# Nanobody design against a Ktedonobacterales ester cyclase

The target is an ester cyclase from Ktedonobacterales.

Target sequence: MKKSELVRLLYEEVLNKGRLELLDELFAAQFVDHSTPEQPCGPAGVRQYIEELRRGFPDLRVVVEDVITEGEKLVVRTTWQGTHLGLYEGHEPDGRQALRSMIQIFVVRDGRLSEEWNEGEGLLDS

Starting nanobody, with both chains numbered sequentially rather than by an antibody scheme: DVQLVESGGGLVHPGGSLRLSCAASGRISDSYLMGWFRQAPGKDREFVAAIFWSDGSAYYADSVQGRFTISRDNDKNSVYLQMNSLKPEDTAVYYCAAEDLLRPYDDDDGFSYWGRGTQVTVSS

Folding the sequences together gives this model.
């Protein structure tokens, strides 16, 4: 799968629309998020993370601001927004609206996302 | 601009029920999130419930889950809060609030439109 299609499906279809059935074709079975070492490997860990995120912020919207590619690296700068309407990271919903910037660095192998590093504040960080 | 007017508050015994109404004036479109917040004396305003105007999906604070129901009526441009099994700790001023989710976010976290509030008192 081309990097541009990986970006479109991950952000527009999975994160923004909740199409979690797509995760198995986007992520390698041994996918690792190095910035979240406690996350289970592969699509199962990604599913868990996105389910928790969308439970907390059911109107979650991610806007892709920049896409940069170099070799097997894919770098995506994004803006994340939502309303805290469900339990998230042990915090009960308080109805606040959040806006955060994030940079995600992926390694792409065999047309799938294989590794990630990310930088940015979490949606409930002050 | 959207103007919001709450009604239906009052005094009720523990275990009782009340239904709050919020009439909106002005345009409410599918991009809106409507909600209820409450504030007890000496406490911060807290989230109670919210509903997406587009599809009616509803969300609740843990303290009211299973006891309160938020709903909307497109034809009457109105939002309701059915409050059952009321407890003394539900005593507060209840505020209707609205936000257009297509509005660009700024540094202020929260809803842009607020009503004046309606008092709910749960007392023996």
């Amino acid at each position: 799968m081309k990097k541009s299609e990986l970006v479109r499906l991950l952000y527009e279809e999975v994160l923004n629309k909740g199409r979690l059935e797509l995760l198995d074709e986007l992520f390698a079975a041994q996918f690792v998020d190095h910035s979240t070492p406690e996350q289970p490997c592969g699509p199962a860990g990604v599913r868990q993370y996105i389910e928790e995120l969308r439970r907390g912020f059911p109107d979650l919207r991610v806007v892709v601001e920049d896409v940069i590619t170099e070799g097997e690296k894919l770098v995506v700068r994004t803006t994340w927004q939502g309303t805290h309407l469900g339990l998230y990271e042990g915090h009960e919903p308080d109805g606040r609206q959040a806006l955060r910037s994030m940079i995600q660095i992926f390694v792409v192998r065999d047309g799938r996302l294989s590794e990630e590093w990310n930088e940015g504040e979490g949606l409930l960080d002050s | 601009d959207v103007q919001l007017v709450e009604s239906g508050g009052g005094l009720v015994h523990p275990g009782g029920s009340l239904r709050l109404s919020c009439a909106a004036s002005g345009r409410i479109s599918d991009s809106y999130l409507m909600g209820w917040f409450r504030q007890a004396p000496g406490k911060d305003r807290e989230f109670v419930a919210a509903i997406f105007w587009s599809d009616g999906s509803a969300y609740y604070a843990d303290s009211v889950q299973g006891r309160f129901t938020i709903s909307r009526d497109n034809d009457k441009n109105s939002v309701y809060l059915q409050m059952n099994s009321l407890k003394p700790e539900d005593t507060a001023v209840y505020y209707c609030a609205a936000e257009d989710l297509l509005r660009p976010y700024d540094d202020d976290d929260g809803f842009s439109y607020w009503g004046r509030g309606t008092q709910v008192t749960v007392s023996s």

Every complex described here is a computed model, and every binding outcome is a prediction drawn from such models, not a measurement.

## The CDR loops around target P58, L85 and Q97

Under A50S and F52Y, the first step, predicted binding is far worse than for the starting design, which serves as the reference. In that design, CDR2 residue F52 rests against target P58, D59 and L85, while A50 grazes L85. The variant has no reliable docked arrangement, so its contacts cannot be read. Both swaps add a hydroxyl beside a largely nonpolar patch, which may be costly without a hydrogen-bonding partner.

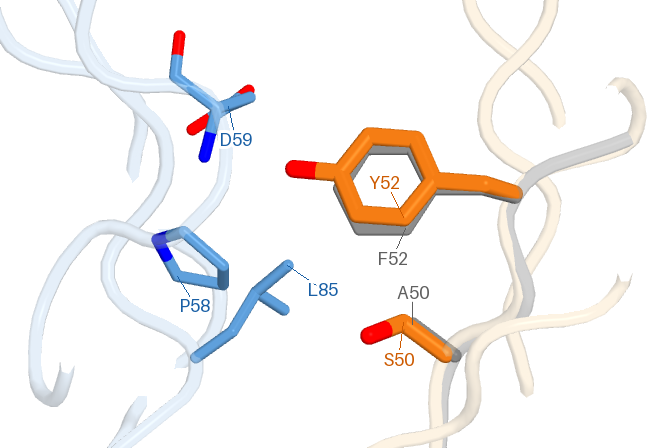
F52Y and A50S are overlaid on the reference pose near P58, D59 and L85, with old side chains gray, new ones orange and target residues blue. The close-ups each come from a single predicted structure, whose polar contacts are dashed; some don't hold up in repeat predictions, and the text doesn't count them.

The predicted effect of L33M and L101I on binding, judged against the reference, is a large reduction. L33 in CDR1 sits against target T83 and L85, and L101 in CDR3 lightly brushes D59, Q81, T83 and Q97. The model cannot place the variant with confidence. Both swaps keep a hydrophobic side chain, so shape probably matters at one or both positions.

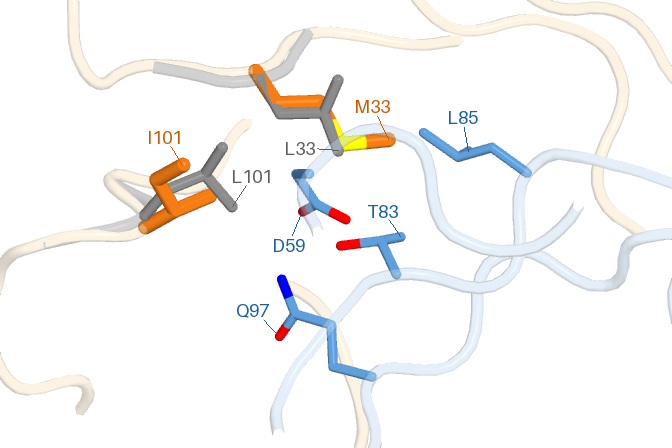
L101I and L33M are overlaid on the reference pose beside target D59, T83, L85 and Q97.

With A50L and Y105H, predicted affinity declines steeply from the reference. In CDR3, Y105 lies across target Q81, Q97 and L99, and histidine offers a smaller, more polar ring. Leucine at binder position 50 needs much more room near target L85 than alanine does. Either could be responsible, and no dependable complex emerges to tell them apart.

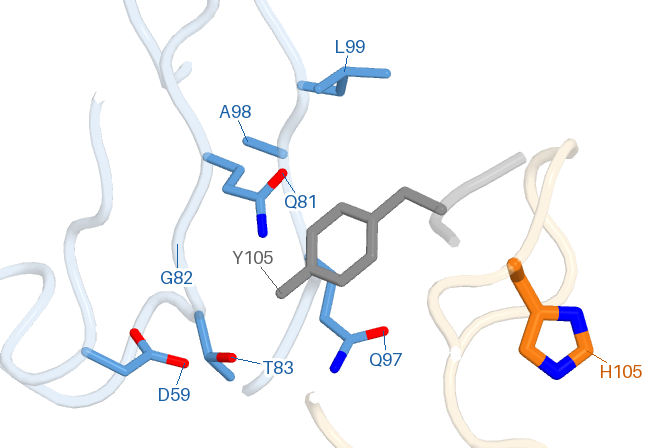
Y105H is overlaid on the reference pose near target Q81, Q97 and L99.

With Y59M and D109M, the binder is expected to grip the target far less well. The binder's Y59, in CDR2, covers target P58 and L85, whereas D109 in CDR3 only skims Q97. The variant's placement is uncertain. Aromatic rings stack well on proline, so trading one for a flexible methionine is a plausible cost, though D109M may contribute.

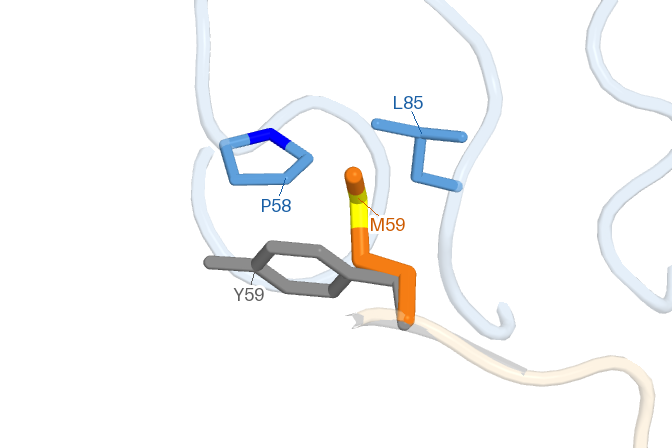
Y59M is overlaid on the reference pose next to target P58 and L85.

In predicted binding, the A50V and F111V variant is severely impaired. Neither original residue does much directly: A50 is at the edge of target L85, and F111 in CDR3 just reaches G95. Such faint contacts do not explain why the variant lacks a credible pose. These residues may help hold the binder's own loops in shape.

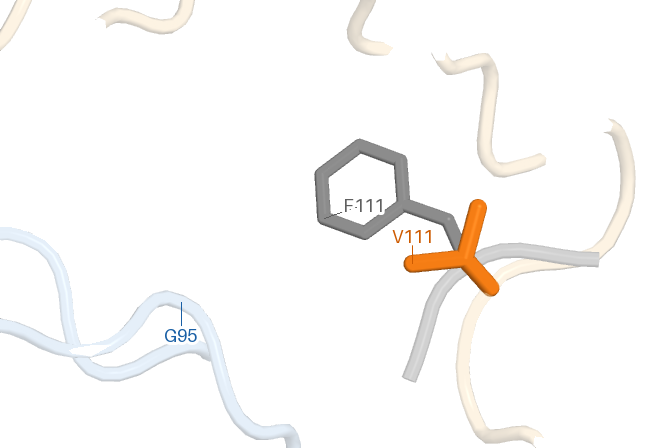
F111V is overlaid on the reference pose beside target G95.

If you make L101F and F111L, predicted binding drops sharply. The pair enlarges a side chain near target D59, Q81, T83 and Q97 and shrinks the one near G95. The model settles on no trustworthy complex. Crowding at binder position 101 is possible but unproven, and the starting design remains the reference.

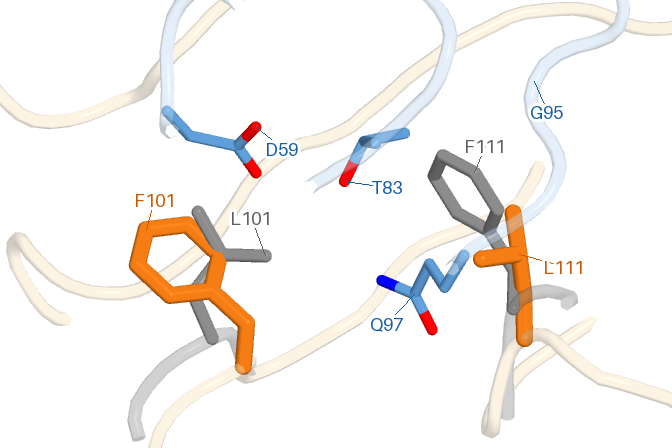
L101F and F111L are overlaid on the reference pose among target D59, T83, G95 and Q97.

## CDR3 beside target Q97 and D59

Under D109E and G110A, predicted binding is better, and this variant becomes the reference. Where D109 only skimmed target Q97, E109 forms a backbone-to-backbone hydrogen bond with it, the kind that pairs strands. A110 stays in light contact with Q97, as glycine did. Since the new bond uses no side-chain atoms, the gain may come from how the loop sits, with alanine restricting its flexibility. Neither swap can take the credit alone.

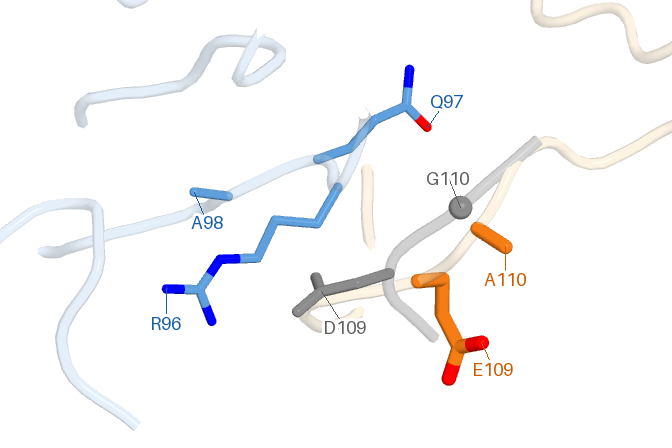
D109E and G110A are shown along target R96, Q97 and A98.

The computed effect of F52Y and L101K on binding is a reduction from the reference. Y52 gains a hydrogen bond to target D59 and keeps L85, but loses contact with P58. K101 leans on D59 as leucine did, adding a salt bridge to it and a hydrogen bond to T83. The binder's Y105 also picks up target A98. The new polar bonds may fail to repay the cost of shedding water and giving up P58.

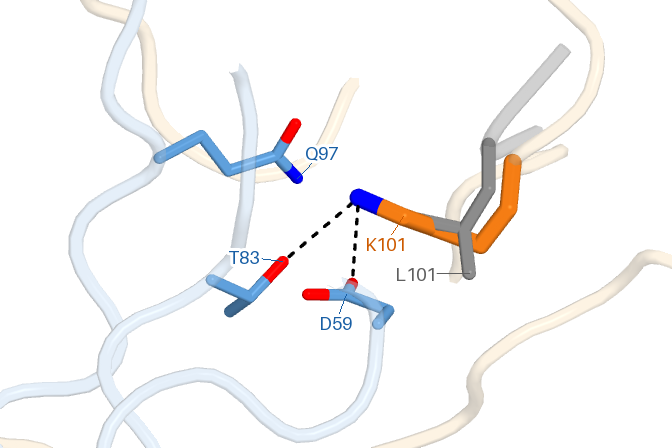
L101K is shown with target D59, T83 and Q97.

With D106P and D108R, predicted affinity improves on the reference, and both CDR3 swaps are carried forward. P106 grazes target L99 just as aspartate did. D108 had a salt bridge with target R100 and a hydrogen bond to the backbone of L99, while R108 merely brushes Q97. The binder's E99 also loses its contact with Q97. These losses do not explain the gain. Proline may stiffen the loop, or thinning a run of aspartates may ease repulsion within it and against a target that is acidic overall.

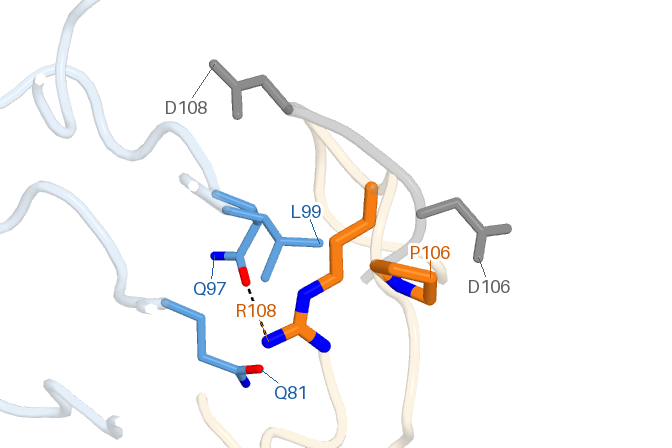
D108R and D106P are shown near target Q81, Q97 and L99, with the earlier binder overlaid on the new pose.

## CDR1 and CDR2 over target L85

With A50S and F52D, the binder's modelled grip is far weaker than the reference's. F52 had covered target P58, D59 and L85, with A50 at the margin of L85, and the variant cannot be docked convincingly. Aspartate removes the ring and would bring a negative charge toward target D59, both likely penalties. A50S also appears in the first step, so it remains a suspect in each.

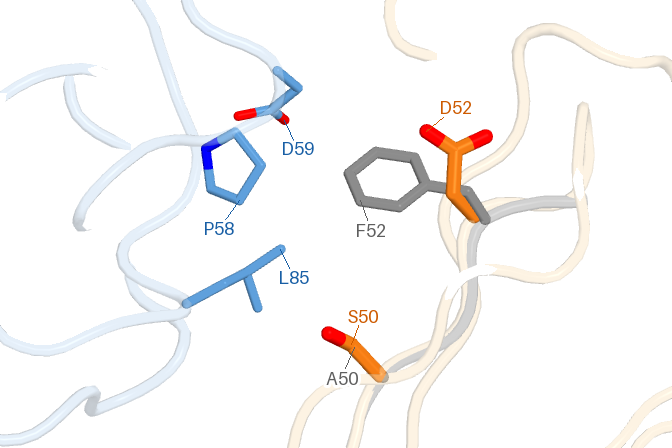
F52D and A50S are overlaid on the reference pose by target P58, D59 and L85.

Binding-wise, the Y59I and P106L variant is predicted to be heavily impaired. I59 keeps target P58 but lets go of L85. The binder's L33 also loses T83 and L85, and framework F47 loses D94. Hydrogen bonds appear instead: from the backbone of L106 and from E99 to target Q97, from Y105 to target D59, and from R45 to the backbone of target D94. The binder seems to shift, exchanging nonpolar cover of L85 for polar contacts that do not compensate.

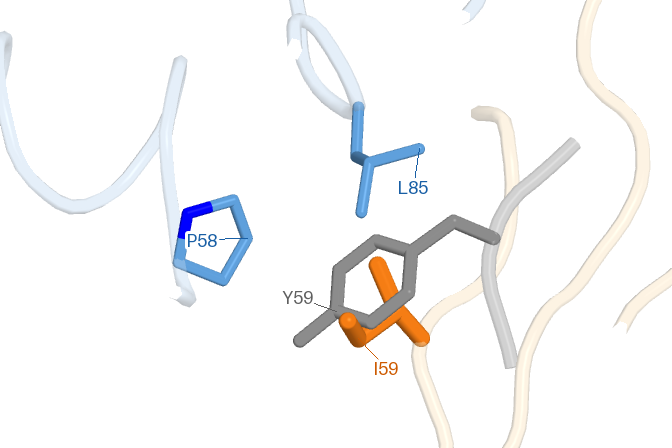
Y59I is shown against target P58 and L85.

If you make Y59W and E109L, predicted binding goes down. W59 meets target P58 and L85 just as tyrosine does, while L109 loses the backbone hydrogen bond to Q97 and retains only a glancing contact. That lost bond is the visible cost, although the bulkier tryptophan could also fit less well.

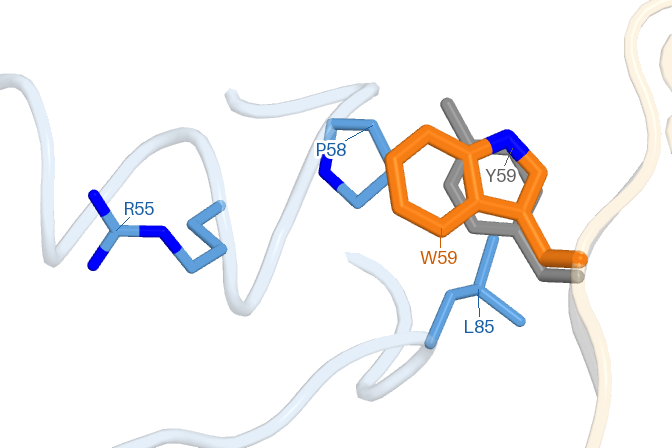
Y59W is shown with target R55, P58 and L85.

Under Y59G and Y105L, binding is predicted to be far worse, and the variant has no well-defined position on the target. Glycine removes the whole side chain that covered target P58 and L85. Y105 by now only grazes target L99, so the loss at binder position 59 looks the likelier cause.

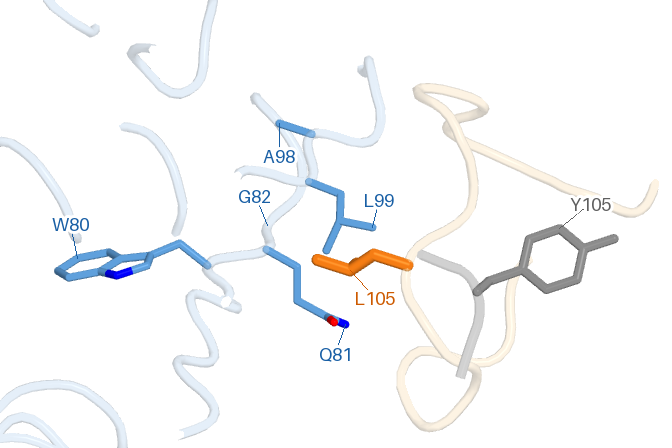
Y105L is overlaid on the reference pose near target Q81, A98 and L99.

The effect of L33I and R108Y on predicted binding, judged against the reference, is a reduction. I33 holds on to target L85 but no longer reaches T83. Y108 brushes Q97 much as arginine did. Moving the side-chain branch closer to the backbone may spoil the fit at binder position 33, though losing the charge at 108 could matter too.

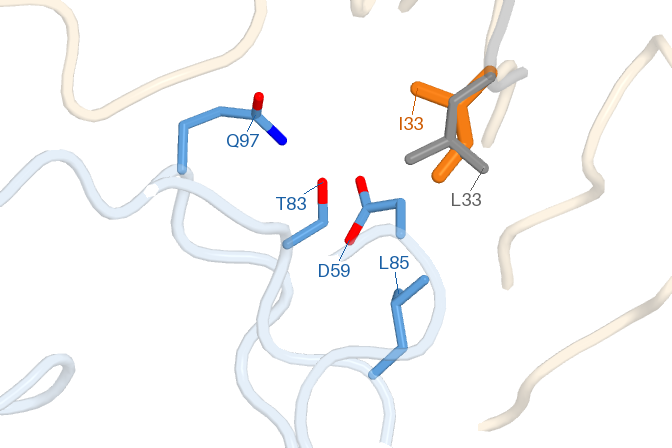
L33I is shown near target D59, T83, L85 and Q97.

With L33P and Y59E, predicted affinity falls far below the reference. Both original residues touch target L85, with L33 also on T83 and Y59 on P58, and no reliable complex is found without them. Proline may distort the binder's backbone, while glutamate would put a charge against nonpolar surface.

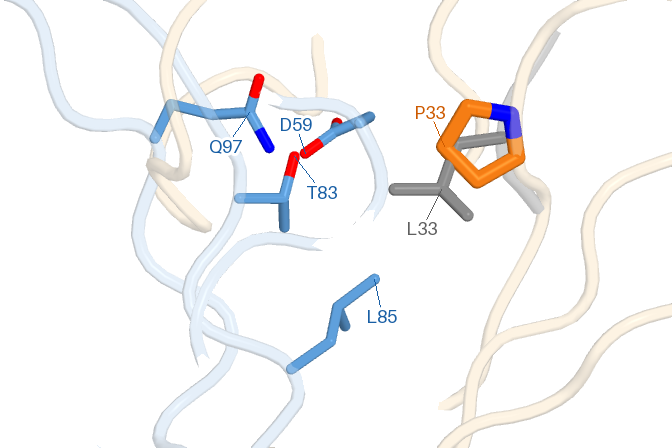
L33P is overlaid on the reference pose near target D59, T83, L85 and Q97.

## CDR3 along the target's strands

With E109K and F111L, the binder is predicted to grip the target about the same, so the reference stays. K109 preserves the backbone hydrogen bond to target Q97 and adds contact with S126. L111 rests on Q97, as F111 does in the reference. Tolerance of a charge reversal suggests that the backbone bond matters more than the sign of the charge at 109. F111L is also accommodated here, which points tentatively to L101F in their earlier pairing.

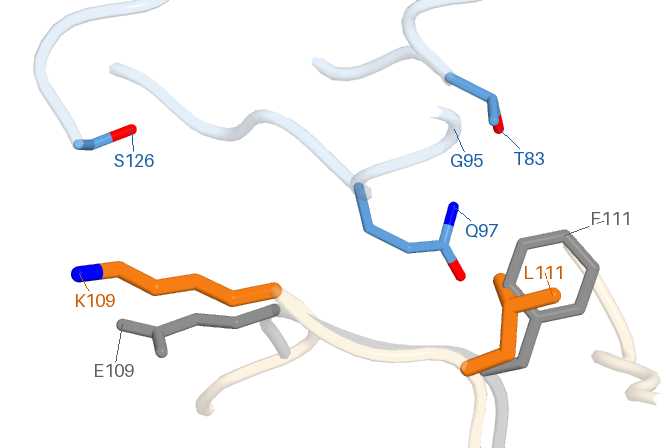
E109K and F111L are shown with target T83, G95, Q97 and S126.

In predicted binding, the P104R and D107K variant is improved, and it becomes the reference. Neither original CDR3 residue touches the target consistently. K107 still does not, and R104 only just reaches target T79, so direct contacts do not account for the gain. The pair makes the loop more positive and frees its backbone at 104, either of which might help it settle against the target.

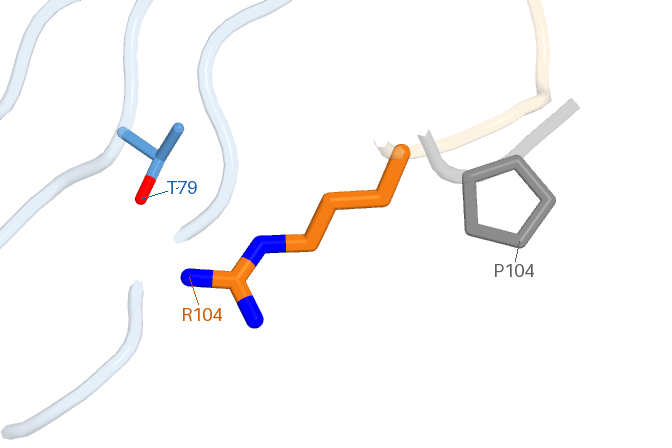
P104R is shown near target T79.

## What this target asks of a binder

The best design overall carries P104R, D106P, D107K, D108R, D109E and G110A, all in CDR3. It ranks far above the start in predicted binding, and its interface is modelled with confidence.

Final sequence: DVQLVESGGGLVHPGGSLRLSCAASGRISDSYLMGWFRQAPGKDREFVAAIFWSDGSAYYADSVQGRFTISRDNDKNSVYLQMNSLKPEDTAVYYCAAEDLLRRYPKREAFSYWGRGTQVTVSS

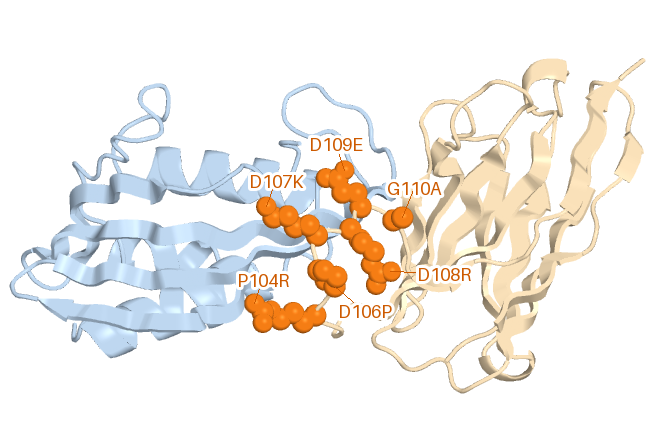
The whole final complex is shown with the target pale blue, the binder pale orange and side chains that differ from the start as orange spheres.

The predictions favor keeping the nonpolar cover over target L85. Binder L33 spans T83 and L85, while F52 and Y59 lie over P58 and L85. Framework F47 extends this surface across L85, P93, D94 and G95, and F37 also meets G95. Leucine at 33, alanine at 50 and the original aromatics at 52 and 59 are the safest choices. Every variant that changes one of them fares worse, although each carries a second swap. The framework residues are untested, including D62, which sits close to the like charge of target E92.

In CDR3, the models favor backbone hydrogen bonding along the target's strands. In the final complex, the backbones of binder L101 and L102 bond to target Q81 and R61 respectively. E109 pairs with the backbone of Q97 and forms a salt bridge with R100. Binder L101 also rests on target D59, E99 on Q97, and F111 on T83 and Q97. Leucine is the preferred residue at 101. Position 109 appears to suit a long polar side chain, glutamate or lysine, and 111 a sizeable hydrophobic one.

The predictions also favor a less acidic stretch from binder position 104 to 108, with basic residues around a proline at 106, even though these side chains make little direct contact. They argue against uncovering target P58 or L85, placing acids over that patch, losing the backbone bond to Q97, or trading nonpolar contact for extra hydrogen bonds and salt bridges.